# Reading the interface of a minibinder, edit by edit

The target is a type I restriction modification DNA specificity domain-containing protein from the Terrabacteria group, possibly just one domain of it.

Target sequence: MCYGKTKQCKNSTSKIYRIRGDIVKKYKKLTEVAEIITGKLDSNAANDKGIYPYFTCGAEPLRIDEFAYDMDAILLAGNNAQGKFHCQRYKGKFNAYQRTYIITAKIGYDIDYIFYNLKINLSNFKRLSQGSQTKFLTMNILNSFLIEDLPFNKQIEKTKILCALDKKIMLNKQINDNLVY

The starting design is a 71-residue minibinder: GKAKIKKLKKEIKELKKKFDAAAAELKAVPGEPGQKQNTPEGKKKKAKAIKFHLQKEAVEEKLEEEEAKAQ

Computed backbone of the complex, before any changes:
């Protein structure tokens, strides 16, 4: 009996199925639900007086004089010495470092649904990689993230739940940090 | 019945063809992925593709309901 176990089954299509208890869920790879490109600039292209965000692999964007992108996107650090691959949402004009992934939703997928799925999986990846020297988030690793393939309306419903959970996690972290005072 | 299920499957197939054609039109718009969808031309072609996608999903939901009744 495979109760409580996750199995991955491939067929001639791009769909991947997992069995969790009595429910069969359909999954897709990240590259099947999103477009992924990288920035093109060196890390030293920043200008503190620039008016546009410049997304690097750090926790907070720098500034820059000129934008190259005007998108509703996820900015995902592809390189981090501590394995903290920062994952941020931004809609607007920006530029990005050559090791920053720029991820946008394909038709039929909500960008925030993809974003929260990525955030959850990246924290798990960091935990799983603690016994290794891996400092890079390659396309092969990105494509190993599976996202539950839901109708658009169900994506919106699930995103609301994931967003609320993420806010509670952030609030609890702030409370714990403030208790040091 | 079975006739309704067959009709719904045919409708889904036709909507997928319309979606694929609309998506190809959007892909042909010049520019970087994601970025080209913010131009006036890109927005128009994206809206068309979204319409067919959502129509297809609505019919797929009806098919699932009919298949459940047939079991």
């Amino acid at each position: 009996m495979c109760y409580g176990k996750t199995k991955q089954c491939k067929n001639s299509t791009s769909k991947i199925y997992r069995i969790r208890g009595d429910i069969v869920k359909k999954y897709k790879k990240l590259t099947e639900v999103a477009e992924i490109i990288t920035g093109k600039l060196d890390s030293n292209a920043a200008n503190d007086k620039g008016i546009y965000p410049y997304f690097t692999c750090g926790a907070e964007p720098l500034r820059i004089d000129e934008f190259a992108y005007d998108m509703d996107a996820i900015l995902l650090a592809g390189n981090n010495a501590q394995g903290k691959f920062h994952c941020q949402r931004y809609k607007g004009k920006f530029n990005a470092y050559q090791r920053t992934y720029i991820i946008t939703a394909k038709i039929g997928y909500d960008i925030d649904y993809i974003f929260y799925n990525l955030k959850i999986n990246l924290s798990n990846f960091k935990r799983l990689s603690q016994g290794s020297q891996t400092k890079f988030l390659t396309m092969n690793i990105l494509n190993s993230f599976l996202i539950e393939d839901l109708p658009f309306n169900k994506q919106i419903e699930k995103t609301k739940i994931l967003c609320a959970l993420d806010k509670k996690i952030m609030l609890n972290k702030q409370i714990n940090d403030n208790l040091v005072y | 019945g079975k006739a309704k299920i067959k009709k719904l499957k045919k409708e889904i197939k036709e909507l997928k063809k319309k979606f694929d054609a609309a998506a190809a039109e959007l892909k042909a718009v010049p520019g970087e992925p994601g970025q080209k969808q913010n131009t006036p031309e890109g927005k128009k072609k994206k809206a068309k593709a979204i319409k067919f996608h959502l129509q297809k999903e609505a019919v797929e939901e009806k098919l699932e309901e009919e298949e459940a009744k047939a079991q």

Two binder helices and the loop between them meet the target. From the helices, F19 and I50 rest against target I107, H53 against target G108, and L54 and E57 against the target's P151–F152 segment. From the loop, P33 touches target E35, while Q35 and N38 hydrogen-bond to the backbone of the target strand spanning A68 to M71.

None of these binders has been made or assayed; all structures and outcomes are computed. Each variant is compared with the reference, meaning the best design so far.

## The helices and target I107, P151 and F152

Binder F19, in the first helix, lies against target I107. What happens when F19W enlarges its ring?

Prediction: The edit is strongly disfavored by the calculation. The binder can no longer be placed reliably, which may mean that the space beside target I107 fits a phenyl ring but not the broader indole.

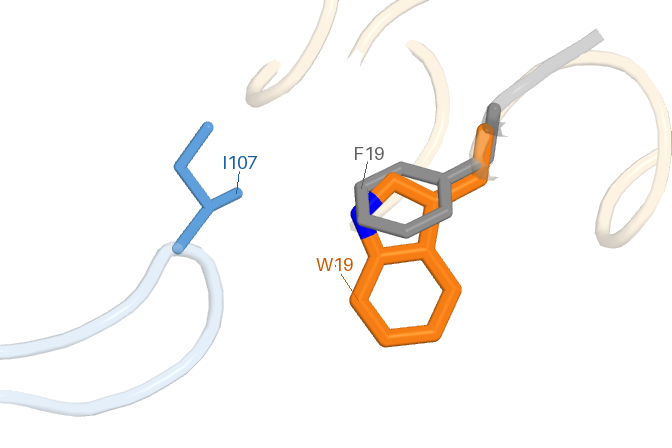
F19W beside target I107, with the old side chain in gray, the new one in orange and the target residue in blue. Throughout, dashed lines are the polar contacts of just the one model drawn; the description keeps to bonds found in a majority of the models.

In the second helix, binder E57 touches target P151 and hydrogen-bonds to the backbone of target F152. How does E57G fare?

Prediction: Predicted affinity decreases sharply, and no dependable binding arrangement emerges. Glycine has no side chain to make these contacts, and its flexibility may also loosen the helix.

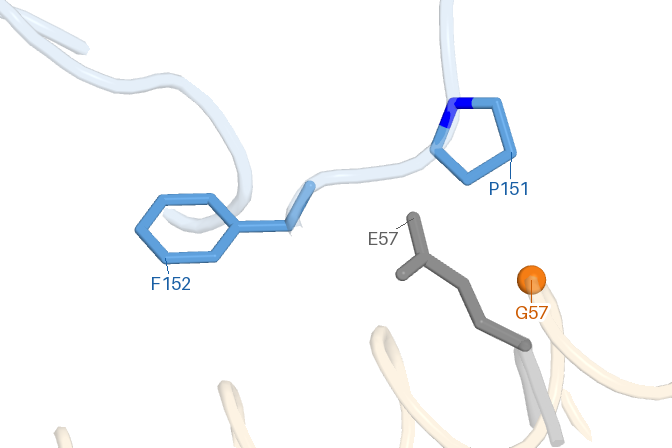
E57G with target P151 and F152.

E57Q offers the same target pair, P151 and F152, an amide of nearly glutamate's shape. What does that do?

Prediction: This edit is predicted to be highly damaging, leaving the binder's position uncertain. Shape alone seems insufficient. Target F152 lies at the start of a helix, where exposed backbone NH groups often favor a negative charge.

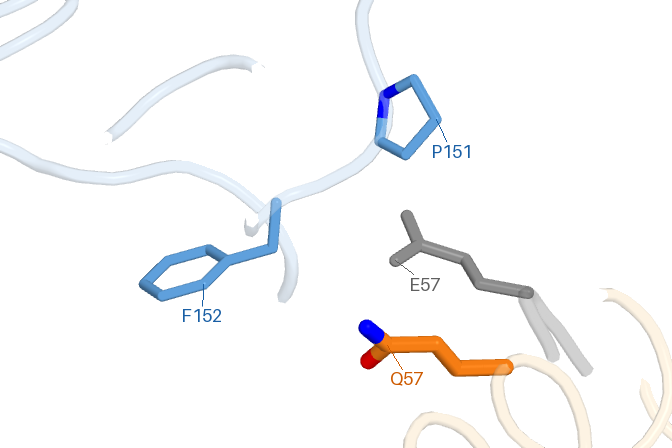
E57Q with target P151 and F152.

## The loop and the target strands

Binder Q35, in the loop, hydrogen-bonds to the backbone of target A68 and leans on target M71. What follows when Q35E turns its amide into an acid?

Prediction: The calculation strongly disfavors the variant and finds no reliable placement for it. Glutamine can both donate and accept hydrogen bonds, whereas charged glutamate only accepts them, probably a poor match for this stretch of backbone.

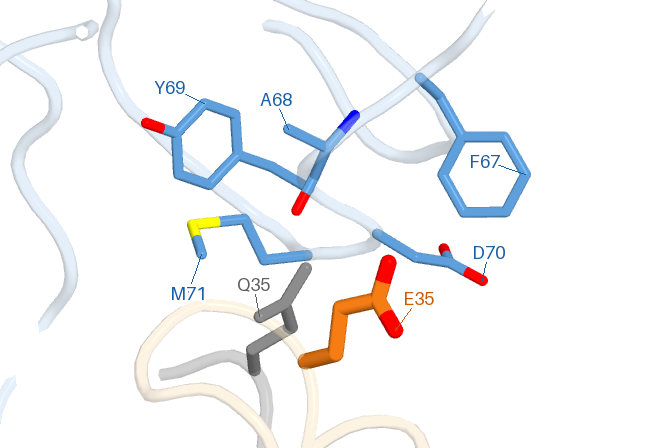
Q35E beside target F67 through M71.

Nearby in the loop, binder E32 only grazes target I37 and K40. What is the effect of E32L?

Prediction: Predicted affinity increases, and this variant becomes the reference. L32 settles against target Y69 and M71, whose nonpolar surfaces likely suit leucine better than a carboxylate. Elsewhere, binder L26 now meets target I107, while binder Q35 reaches target Y69 and moves its hydrogen bond from the backbone of target A68 to that of D70.

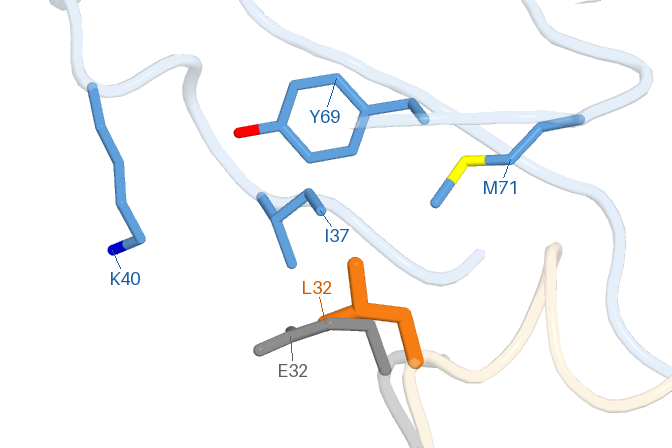
E32L among target I37, K40, Y69 and M71.

## Side chains along the two helices

In this reference, binder E57 touches target P151 and F152 and bonds to the latter's backbone. What if E57K reverses its charge?

Prediction: E57K is predicted to be severely deleterious. No trustworthy complex results, consistent with a site that needs an acidic hydrogen-bond acceptor, which lysine cannot supply.

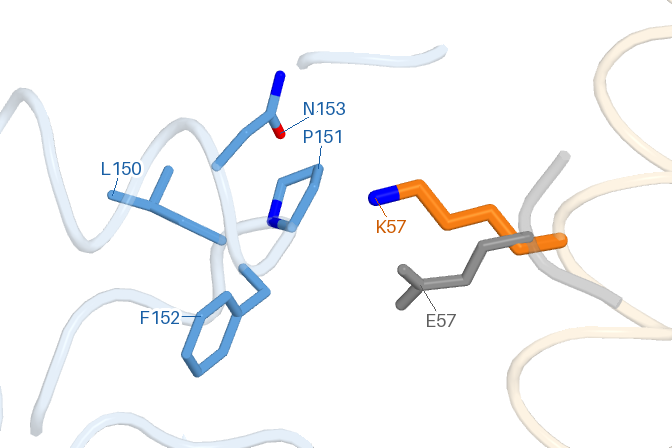
E57K near target L150, P151, F152 and N153.

Binder L26, in the first helix, rests on target I107. How does the design respond to L26E?

Prediction: Predicted affinity decreases. The glutamate finds no lasting partner and the binder shifts, parting L32 from target Y69 and M71, and P33 from target E35. A charge beside isoleucine probably removes a nonpolar support that also helps position the loop.

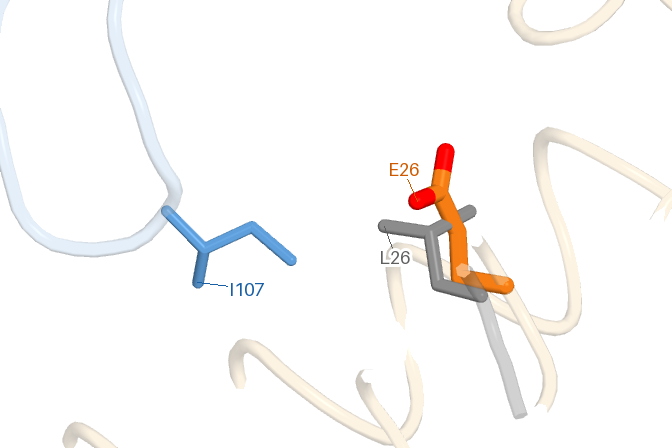
L26E beside target I107.

## The loop at target Y69 to M71

Binder Q35 lies against target Y69 and M71 and bonds to the backbone of target D70. What does Q35K do here?

Prediction: The edit is predicted to be very damaging, and the binder's placement becomes unclear. Lysine has the reach, but its charged tip presumably cannot reproduce the amide's hydrogen bonding.

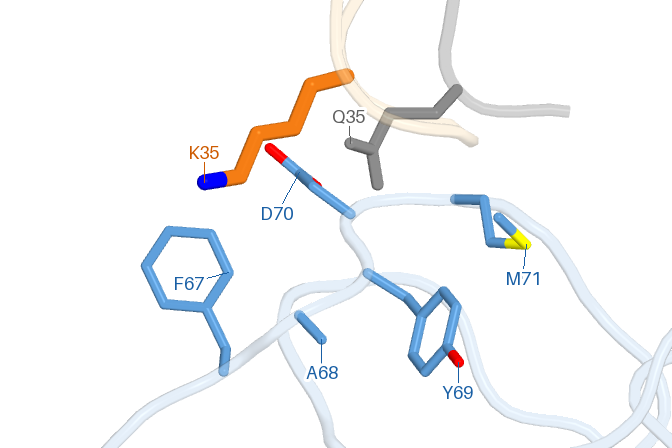
Q35K beside target F67 through M71.

Q35Y replaces the same glutamine, which spans target Y69 to M71, with an aromatic ring. What is the result?

Prediction: The variant is disfavored by the calculation. Y35 touches target D70, and their backbones form a hydrogen bond. However, the binder moves, pulling L26 off target I107 and L32 off target Y69 and M71. Accommodating the ring appears to cost more than the local contacts return.

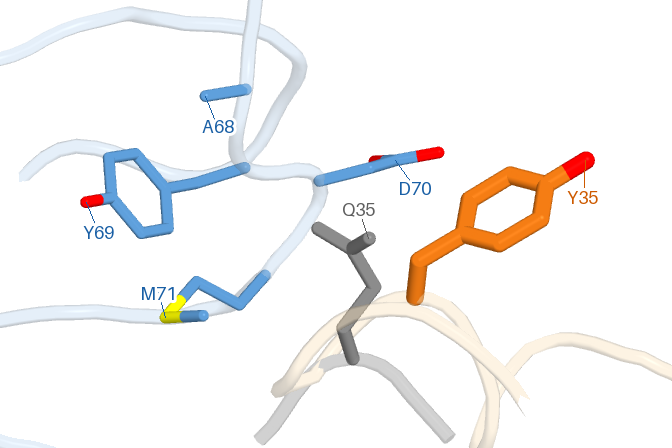
Q35Y with target A68, Y69, D70 and M71.

And what of Q35L, which puts a smaller nonpolar side chain where glutamine bonds to target D70?

Prediction: There is a large decrease in predicted affinity. L35 contacts target Y69 and D70, but the hydrogen bond is gone, and the displaced binder loses the same L26 and L32 contacts. This suggests that the amide keeps the surrounding interface aligned.

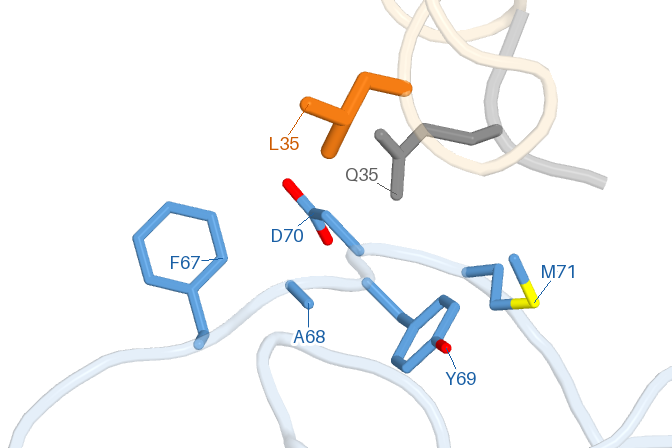
Q35L beside target F67 through M71.

## The face of the second helix

Binder E57 meets target P151 and F152 from within a helix. How does E57P affect the design?

Prediction: Proline is predicted to be deleterious. The binder adopts a different arrangement, in which P57 has no persistent target contact. Proline removes the carboxylate and may distort the helix. The contacts do not explain why the penalty is milder than for the other edits here.

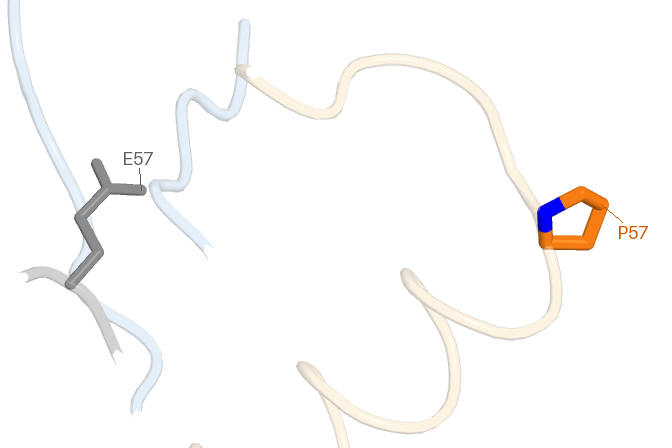
E57P, with the old binder laid onto the new pose and no target residue near enough to draw.

Binder I50 sits against target I107. What happens when I50G removes its side chain?

Prediction: Predicted affinity decreases steeply, and the calculation cannot settle on a complex. Lost nonpolar contact and a less stable helix are both plausible causes.

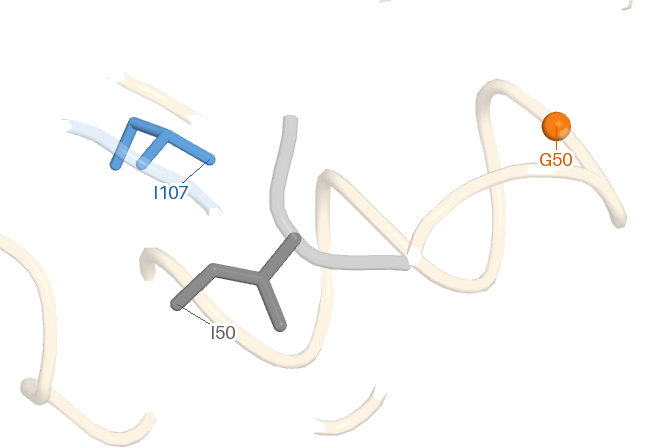
I50G near target I107, with the variant laid onto the earlier design's pose.

One turn earlier, binder K46 also touches target I107. How does K46F compare?

Prediction: The edit is predicted to be beneficial, and it joins E32L in the reference. F46 keeps the contact with target I107, and binder Q35 now also rests against target D70. A phenyl ring may cover isoleucine better than a flexible lysine does, although the contacts change little.

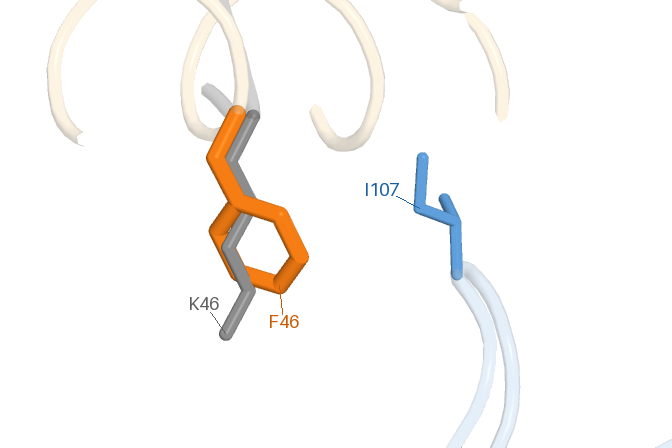
K46F beside target I107.

Binder L54 lies against the ring of target F152. What comes of L54D?

Prediction: The calculation heavily disfavors this variant, giving it no well-defined position on the target. Aspartate is shorter and charged, and shedding its water to approach a nonpolar ring is likely costly.

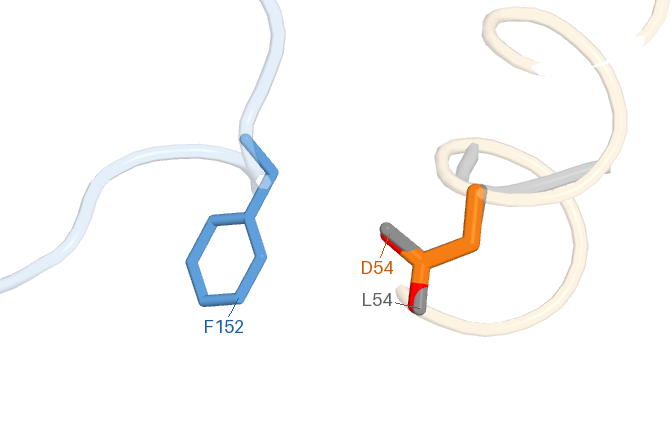
L54D near target F152, with the variant laid onto the earlier design's pose.

## Across the loop and second helix

Binder Q35 now touches target Y69, D70 and M71, still bonding to the D70 backbone. What if Q35N keeps the amide on a side chain one carbon shorter?

Prediction: The edit is predicted to be highly deleterious, with no convincing bound structure. Taken with the other edits here, this suggests that the site needs both the amide and glutamine's reach.

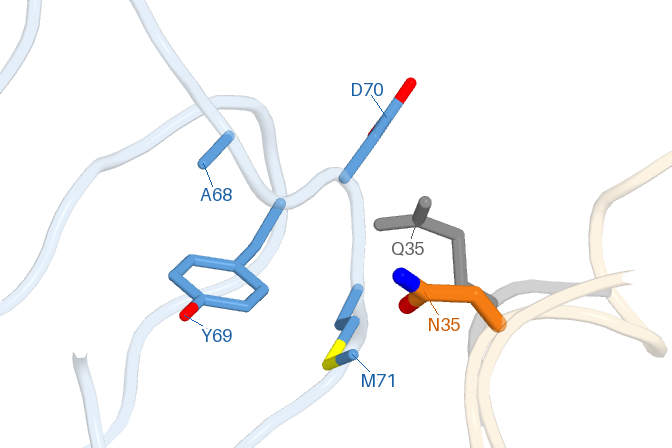
Q35N near target A68 through M71, with the variant laid onto the earlier design's pose.

Back in the second helix, binder I50 contacts target I107. What does the longer, unbranched side chain of I50M bring?

Prediction: Methionine is predicted to be advantageous, and the reference now carries E32L, K46F and I50M. M50 retains target I107 and extends to target G108 and F152. Its length and flexibility probably let it bridge that target loop and the neighboring helix.

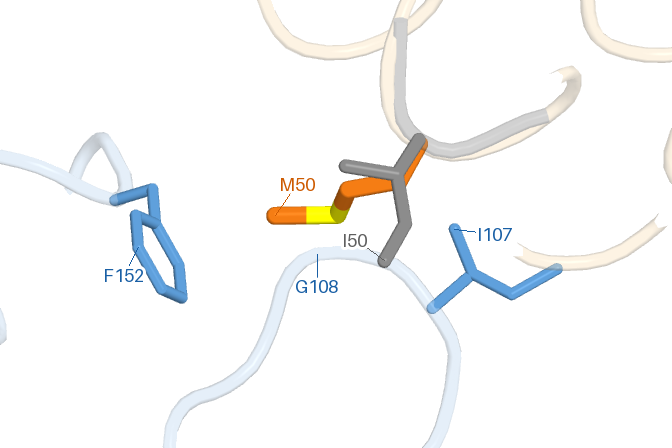
I50M with target I107, G108 and F152.

Binder P33, in the loop, rests against target E35. What happens when P33R places a positive charge near that acid?

Prediction: Predicted affinity decreases greatly. R33 makes no sustained target contact. Binder N38 gains contact and hydrogen bonding with target D70, but L32 leaves target I37 and M71, and Q35 loses its bond to the target D70 backbone. Proline's rigidity may be what holds these loop residues in place.

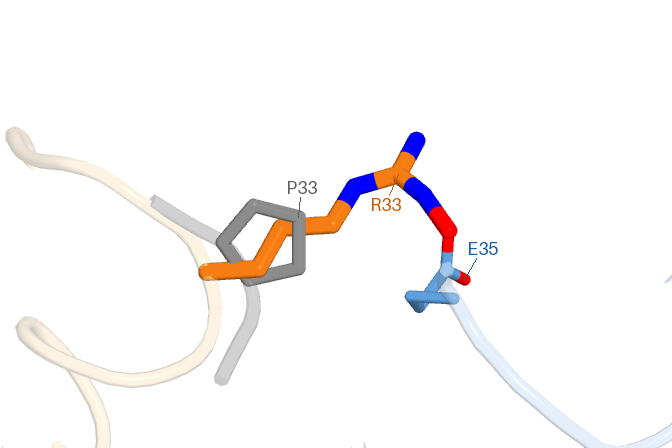
P33R beside target E35.

Binder F46 lies on target I107. With M50 present, what is the effect of restoring lysine through F46K?

Prediction: The reversal is predicted to be roughly neutral, and the reference keeps F46. K46 only brushes target I107, while binder N38 gains a hydrogen bond to target D70 and contact with target D70 and M71. These gains may offset the loss, or M50 may make the ring less important.

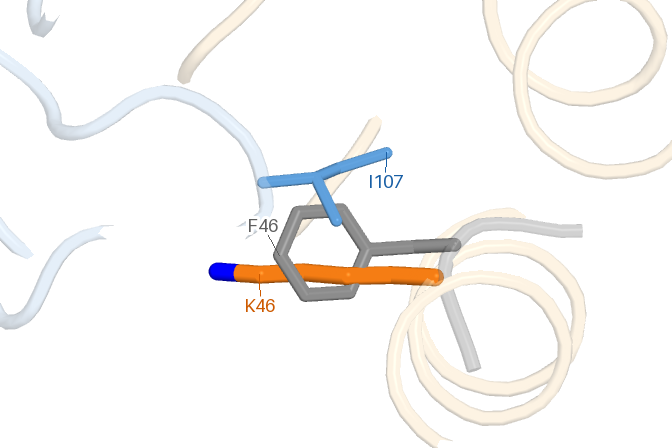
F46K beside target I107.

## The whole interface

The best design carries E32L, K46F and I50M. The calculation favors it strongly over the start and models its interface with confidence.

Final sequence: GKAKIKKLKKEIKELKKKFDAAAAELKAVPGLPGQKQNTPEGKKKFAKAMKFHLQKEAVEEKLEEEEAKAQ

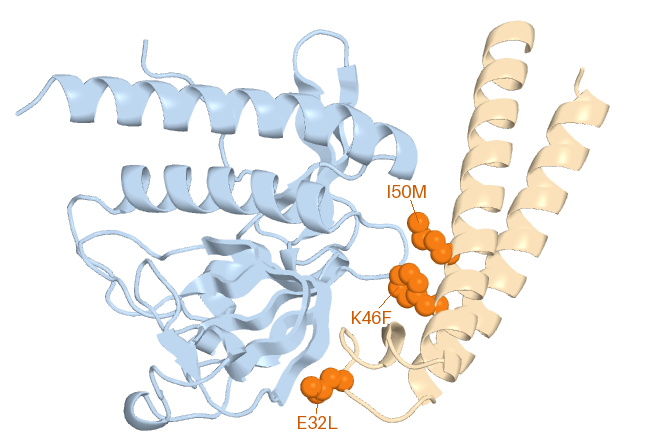
The final complex, with the target in pale blue, the binder in pale orange and the side chains that differ from the start as orange spheres.

Around target I107, G108 and F152, the predictions favor a largely nonpolar helical face: phenylalanine at binder position 19, leucines at 26 and 54, and a bridging methionine at 50. Binder A49 and H53 also touch this patch, though no variant probes them. Phenylalanine at 46 is favored alongside I50, but lysine does about as well once M50 is present.

Along the target strands, the predictions favor a binder loop with nonpolar leucine at 32, rigid proline at 33 and glutamine at 35. Both Q35 and N38 hydrogen-bond to the backbone of target D70. At the backbone of target F152, glutamate at binder position 57 is preferred to every replacement tried.

The predictions argue against acids at binder positions 26 and 54, tryptophan at 19, glycine at 50 and arginine at 33. They also disfavor replacing Q35 or E57 even with close chemical relatives, probably because bonding to the target's backbone demands a particular length and charge.